Tuning a helical minibinder against a Variovorax HPF/RaiA family protein

The chemical problem at this site was to cover a mixed surface, where small hydrophobic side chains and a loop proline sat among charged groups and exposed strand backbone. The target was an HPF/RaiA family ribosome-associated protein from Variovorax. All structures and effects described here came from computation, not from experiment.

Target sequence: MEIHINTGNGMENKTTLETWADSEIRRTLGRFSDDVHRIEVHLSDENSGKGGADDKRCVIEAHVTQLPAVAVTHQASSVDEAFRGAESKARRALDSLLGKHKEHRDHTSIRTQPEVLED

Starting binder, 88 residues: LRRRFRRDRRRIRYLPNREKIRYLRRLIRIIRRRIDEGGEEYYQDYLDYLDWLLNRAEYEENEEEQDRIIEYVIRRLFRLYRYLFRDQ

The binder initially reached the target mainly through helix 3 (Y42, Y43, D45, Y46, Y49, W52) and helix 4 (Y72, R76, R79, Y83). Each variant was built on the best design so far, the incumbent, and compared with it. Mutations always refer to the binder.

Variant 1. As far as binding the target went, L50Y was predicted to be strongly detrimental. L50, in helix 3, had no consistent target contact, yet with tyrosine there the complex could not be modelled with confidence. The bulkier ring may have crowded neighbours such as the binder's Y46, one turn away.

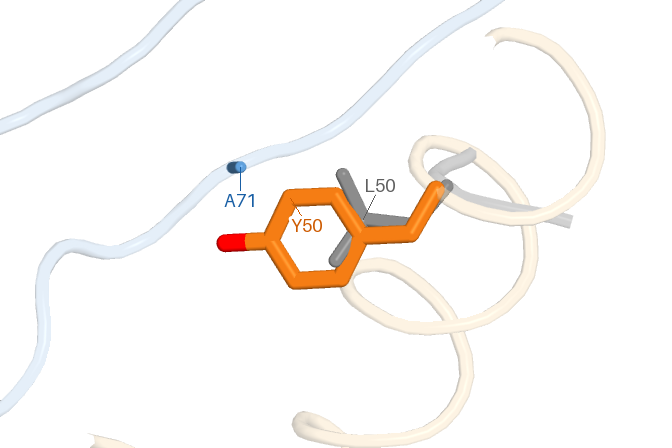
L50Y near target A71, with the old side chain in gray, the new one in orange and target residues in blue. Throughout, dashed lines are the polar contacts of just the one model drawn; the text follows the consensus of the predictions, so the two can differ.

Variant 2. Within the binder, the E37A change left predicted affinity about the same. Neither glutamate nor alanine at this helix 2 position engaged the target, so removing the charge apparently cost the interface nothing. The mutation was not kept.

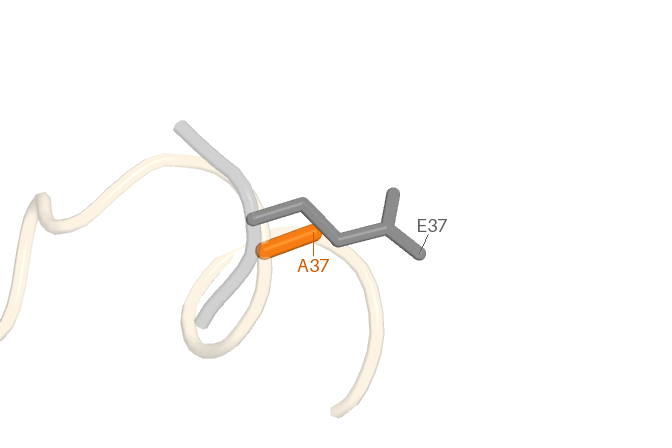
E37A, with no target residue near enough to be drawn.

Variant 3. The consequence of Y49F+L80M for complex formation was a predicted loss. F49 in helix 3 still rested on target V59, as the tyrosine had. In helix 4, M80 gave up the leucine's faint contact with target P68, and the binder's R79 also left that proline. Poorer coverage of P68 was a plausible cause, but the missing hydroxyl at 49 could also have mattered.

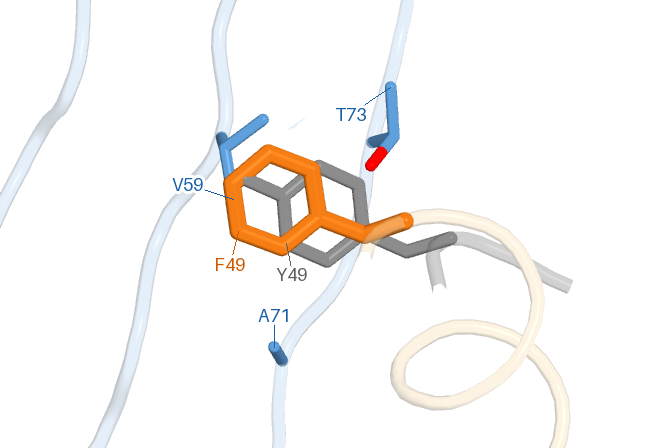
Y49F beside target V59, A71 and T73.

Variant 4. The binder was altered by D45E, and its predicted grip on the target tightened. This helix 3 residue kept its packing against target V72 and added a salt bridge to target K89, while the binder's Y43 gained contact with target L97. The extra methylene probably gave the carboxylate enough reach to meet the lysine. This variant became the incumbent.

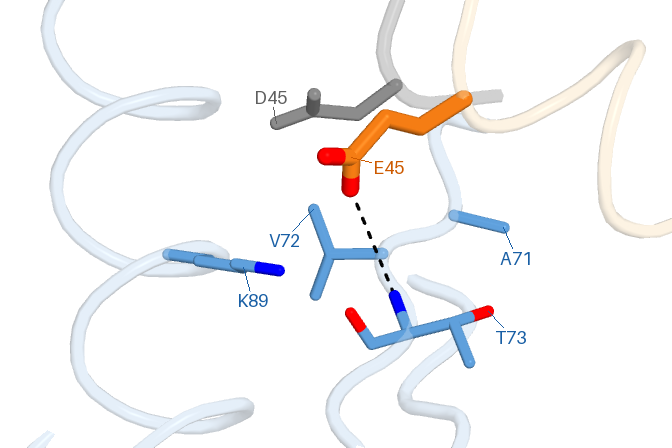
D45E with target A71, V72, T73 and K89.

Variant 5. For this binder, R56P+R76W was predicted to hinder binding severely, and no reliable complex emerged. R56 had made no lasting target contact, but proline lacks a backbone NH and could have disrupted helix 3. R76 had formed a salt bridge with target E61, which tryptophan cannot replace. Either mutation might have been enough.

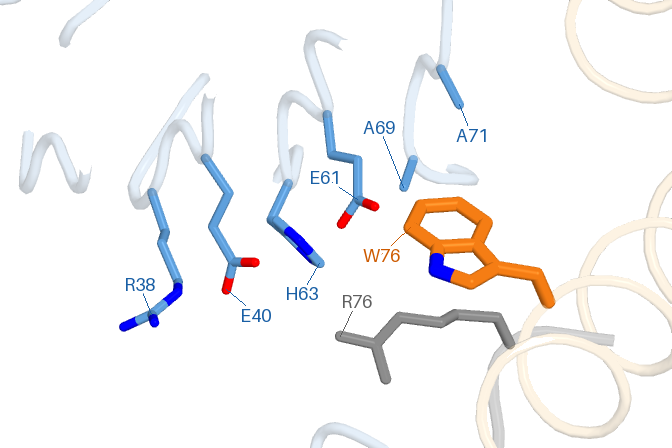
R76W among target R38, E40, E61, H63, A69 and A71.

Variant 6. In terms of modelled binding, R76K alone was detrimental. The arginine had paired with target E61 despite lying near the like-charged target R38. Lysine only grazed target E61 and H63, and the binder's Y43 lost contact with target V70. The shorter side chain kept the charge but not the salt bridge, which probably explained the decline.

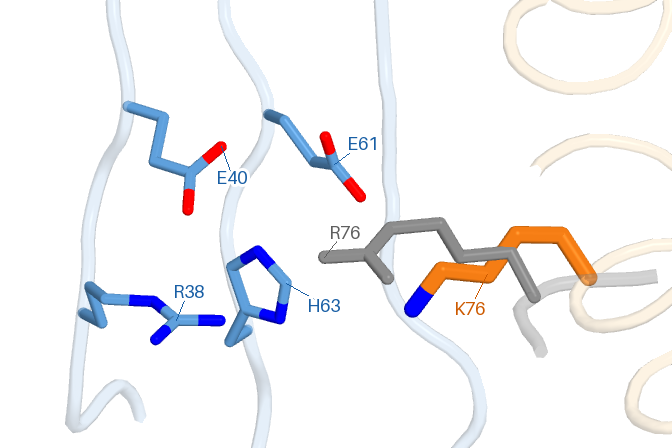
R76K facing target R38, E40, E61 and H63.

Variant 7. The E45R change sharply decreased the binder's predicted affinity. Glutamate had lain against target V72 and paired with target K89, whereas arginine left no dependable docking arrangement. Reversing the charge presumably turned attraction to that lysine into repulsion.

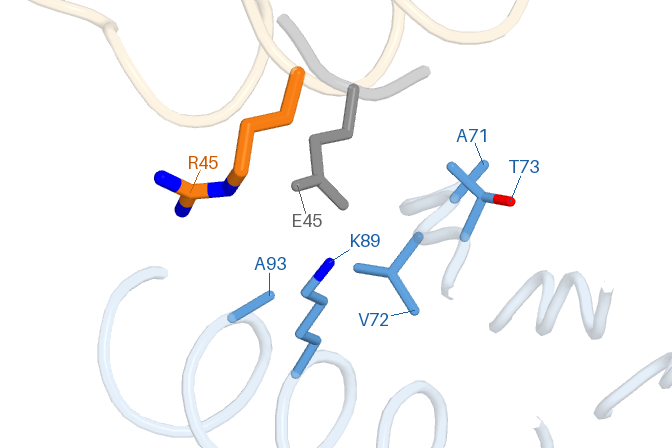
E45R near target V72, K89 and A93.

Variant 8. Y46S brought a predicted gain in complex formation. The helix 3 tyrosine had hydrogen-bonded to target E61 and covered target E61, A69, V70 and A71. Serine gave that up, but kept the main-chain hydrogen bond with target A71 and added another to the same residue's backbone. The binder's Y43 left target V70 but bonded to the backbone of target P68, while its E45 and Y49 gained packing on target K89 and T73, respectively. A small polar side chain seemingly let the helix sit better against the strand. Y46S joined D45E in the incumbent.

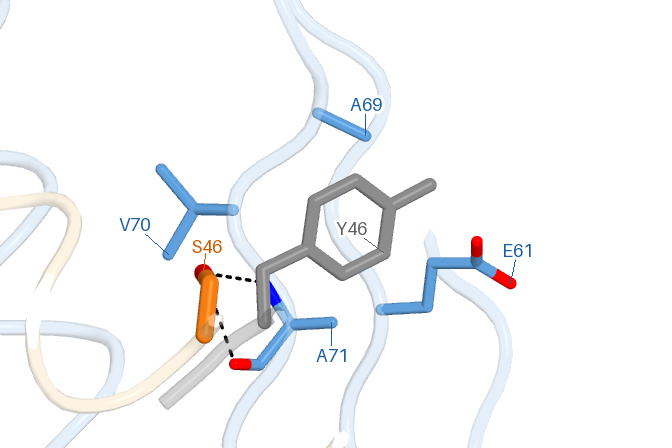
Y46S alongside target E61, A69, V70 and A71.

Variant 9. With Y49S+R56I, the binder's modelled hold on the target loosened greatly. Y49 had spanned target V59, A71 and T73. Serine contacted target V72 and T73 and bonded to the latter's backbone, but left V59 and A71. I56 only brushed target R57 and Q75. Losing the ring's broad hydrophobic coverage seemed the likelier cause, although the two mutations were not separated.

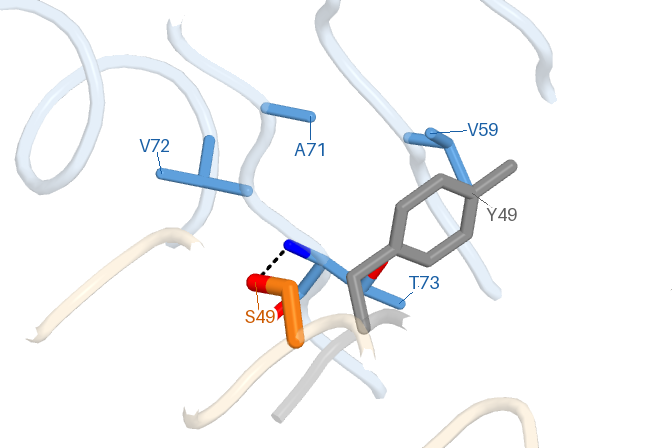
Y49S against target V59, A71, V72 and T73.

Variant 10. For this binder, L80A was expected to hinder binding. Leucine had by now come to rest on target P68, which alanine scarcely reached. The binder also lost the salt bridge from its E45 to target K89 and the hydrogen bond from its R79 to the backbone of target Q66. Leucine's bulk may therefore have helped steady the wider interface.

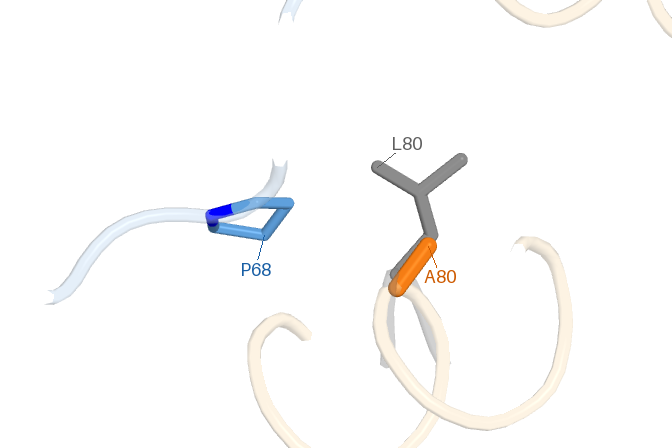
L80A next to target P68.

Variant 11. Where target binding was concerned, E40T+Y83Q was predicted to be very detrimental. The binder's loop residue E40 had only skimmed target K100, and threonine lost that contact. Y83 had packed against target L67 and P68 and hydrogen-bonded to target H101, while glutamine retained only P68. A new bond from the binder's R76 to the backbone of target A69 did not compensate. The tyrosine looked like the larger loss, though neither mutation was tested alone.

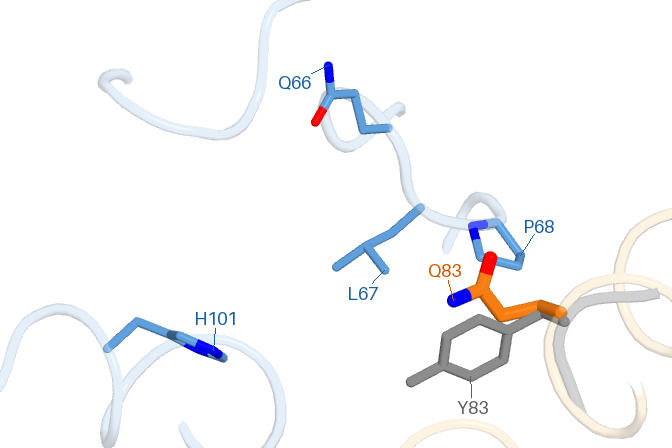
Y83Q with target Q66, L67, P68 and H101.

Variant 12. Within the binder, Y42V+W52Y increased predicted affinity. Both positions lay in helix 3. Valine kept the hydrophobic contacts with target A93 and L97 while releasing target S96 and K100. Y52 stayed against target R57, as tryptophan had, and added a hydrogen bond to target E46. The binder's Y43 regained target V70, although its E45, Y49 and Y72 each shed some packing. A more compact fit at 42, the new polar contact at 52, or both could have been responsible. The pair was carried into the incumbent.

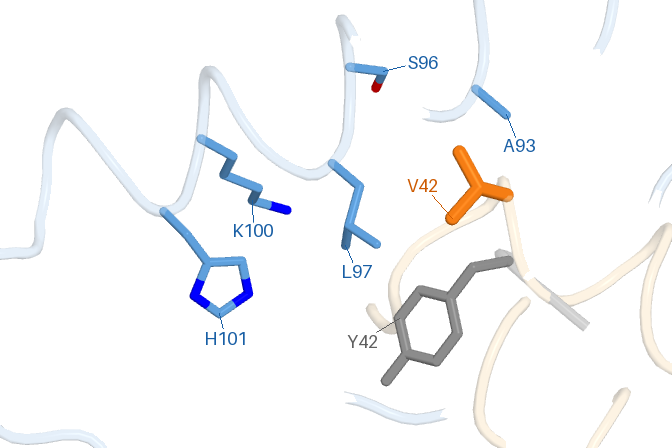
Y42V facing target A93, S96, L97, K100 and H101.

Variant 13. R76K, tried on this newer incumbent, made essentially no difference to predicted complex formation. Here the arginine sat near target R38 without bridging to target E61, and lysine did form that bridge. However, the binder's E45 lost target K89 and its R79 lost the backbone of target Q66. These changes may have cancelled out, and unlike in variant 6, there was no arginine salt bridge to forfeit. R76 stayed.

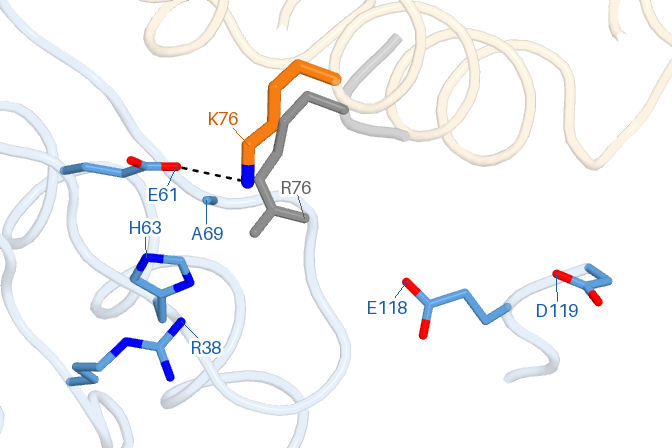
R76K near target R38, E61, H63 and A69.

Variant 14. The binder was changed by Y43L, and its computed grip became much looser. This helix 3 tyrosine had touched target P68, V70 and L97 and hydrogen-bonded to the P68 backbone. Leucine kept only L97, and the binder shifted position. Despite some new contacts, its E45 lost target V72 and K89, and its S46 lost the main-chain bond with target A71. The ring and hydroxyl apparently held helix 3 in register.

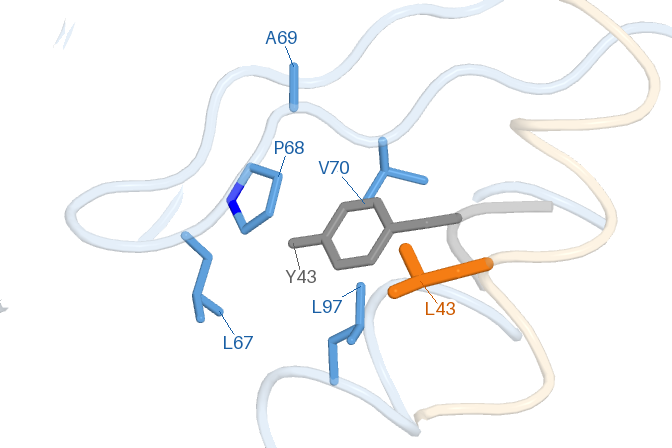
Y43L among target L67, P68, A69, V70 and L97.

Variant 15. L80N+Y83H was predicted to hinder binding badly, leaving no trustworthy model of the complex. Both original residues had packed on target P68, and Y83 had also reached target L67 and H101. More polar replacements probably suited this hydrophobic loop patch poorly, though their individual effects were unresolved.

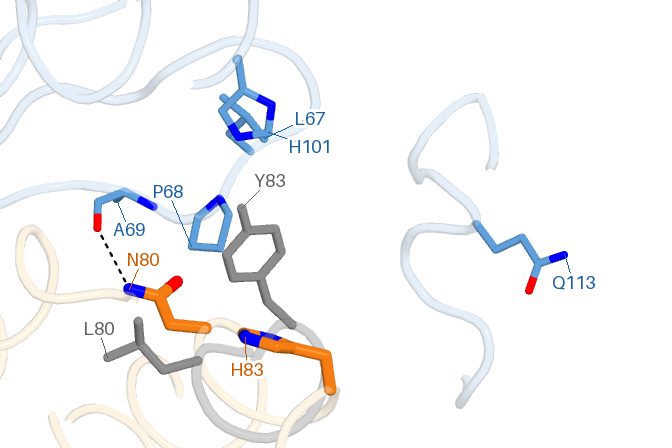
Y83H and L80N near target L67, P68, A69 and H101.

Variant 16. As far as predicted binding went, L50Y was neutral this time. Leucine had stayed clear of the target, and tyrosine merely brushed target A69 and A71. The binder's S46 and Y72 gained packing on target A71 and E61, respectively. Y46S may have freed the room lacking in variant 1, although other positions had changed too. The incumbent stood.

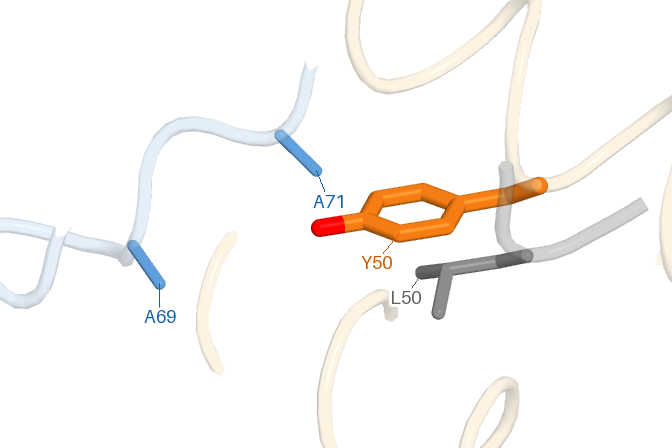
L50Y beside target A69 and A71.

Variant 17. The R2L+L50Y change did not appreciably alter the binder's predicted affinity. Position 2, in helix 1, made no steady contact as either residue. Y50 lightly touched target E61 and A69, and the binder's S46 and Y72 gained the same packing as in variant 16. R2L thus appeared to add nothing, and neither mutation was kept.

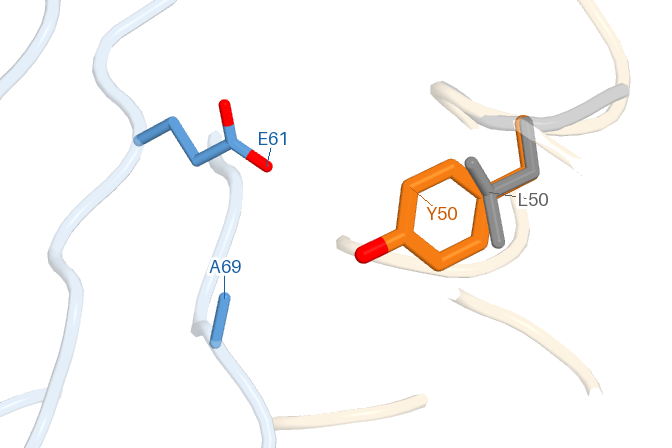
L50Y with target E61 and A69.

The best design overall was variant 12, carrying Y42V+D45E+Y46S+W52Y. Its predicted binding was far better than that of the start, and its interface was modelled with confidence.

Final binder: LRRRFRRDRRRIRYLPNREKIRYLRRLIRIIRRRIDEGGEEVYQESLDYLDYLLNRAEYEENEEEQDRIIEYVIRRLFRLYRYLFRDQ

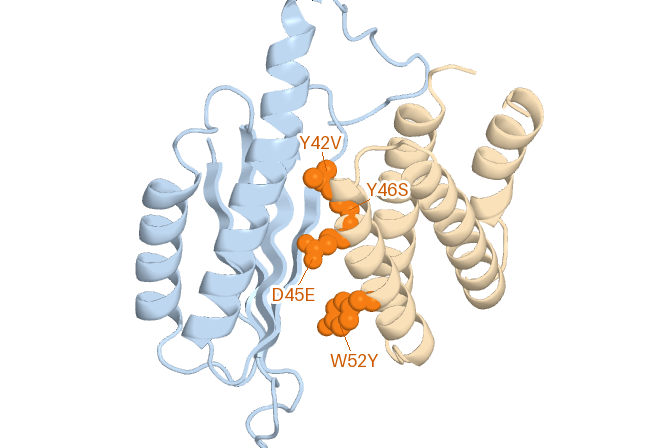
The final complex, with the target in pale blue, the binder in pale orange and the side chains that differ from the start as orange spheres.

For this target, the predictions favored a helix laid closely along the strand around target A71. On the binder, that meant a small polar serine at 46 for backbone hydrogen bonding, glutamate at 45 to reach target K89, and tyrosine at 43 to span target P68, V70 and L97. They also favored keeping a ring at 49 over target V59 and A71. Valine at 42, against target A93 and L97, and tyrosine at 52, by target E46 and R57, were supported only as a pair.

On helix 4, the models preferred L80 and Y83 around the target's P68 loop, where R79 also sat. Y72 bonded to target E61, and the choice of arginine or lysine at 76 depended on the background. The predictions argued against positive charge at 45, leucine at 43, and bulk at 50 while 46 was still large. Shrinking 80 was also disfavored, as were, on the evidence of paired mutations only, smaller polar residues at 49 or 83 and proline within helix 3.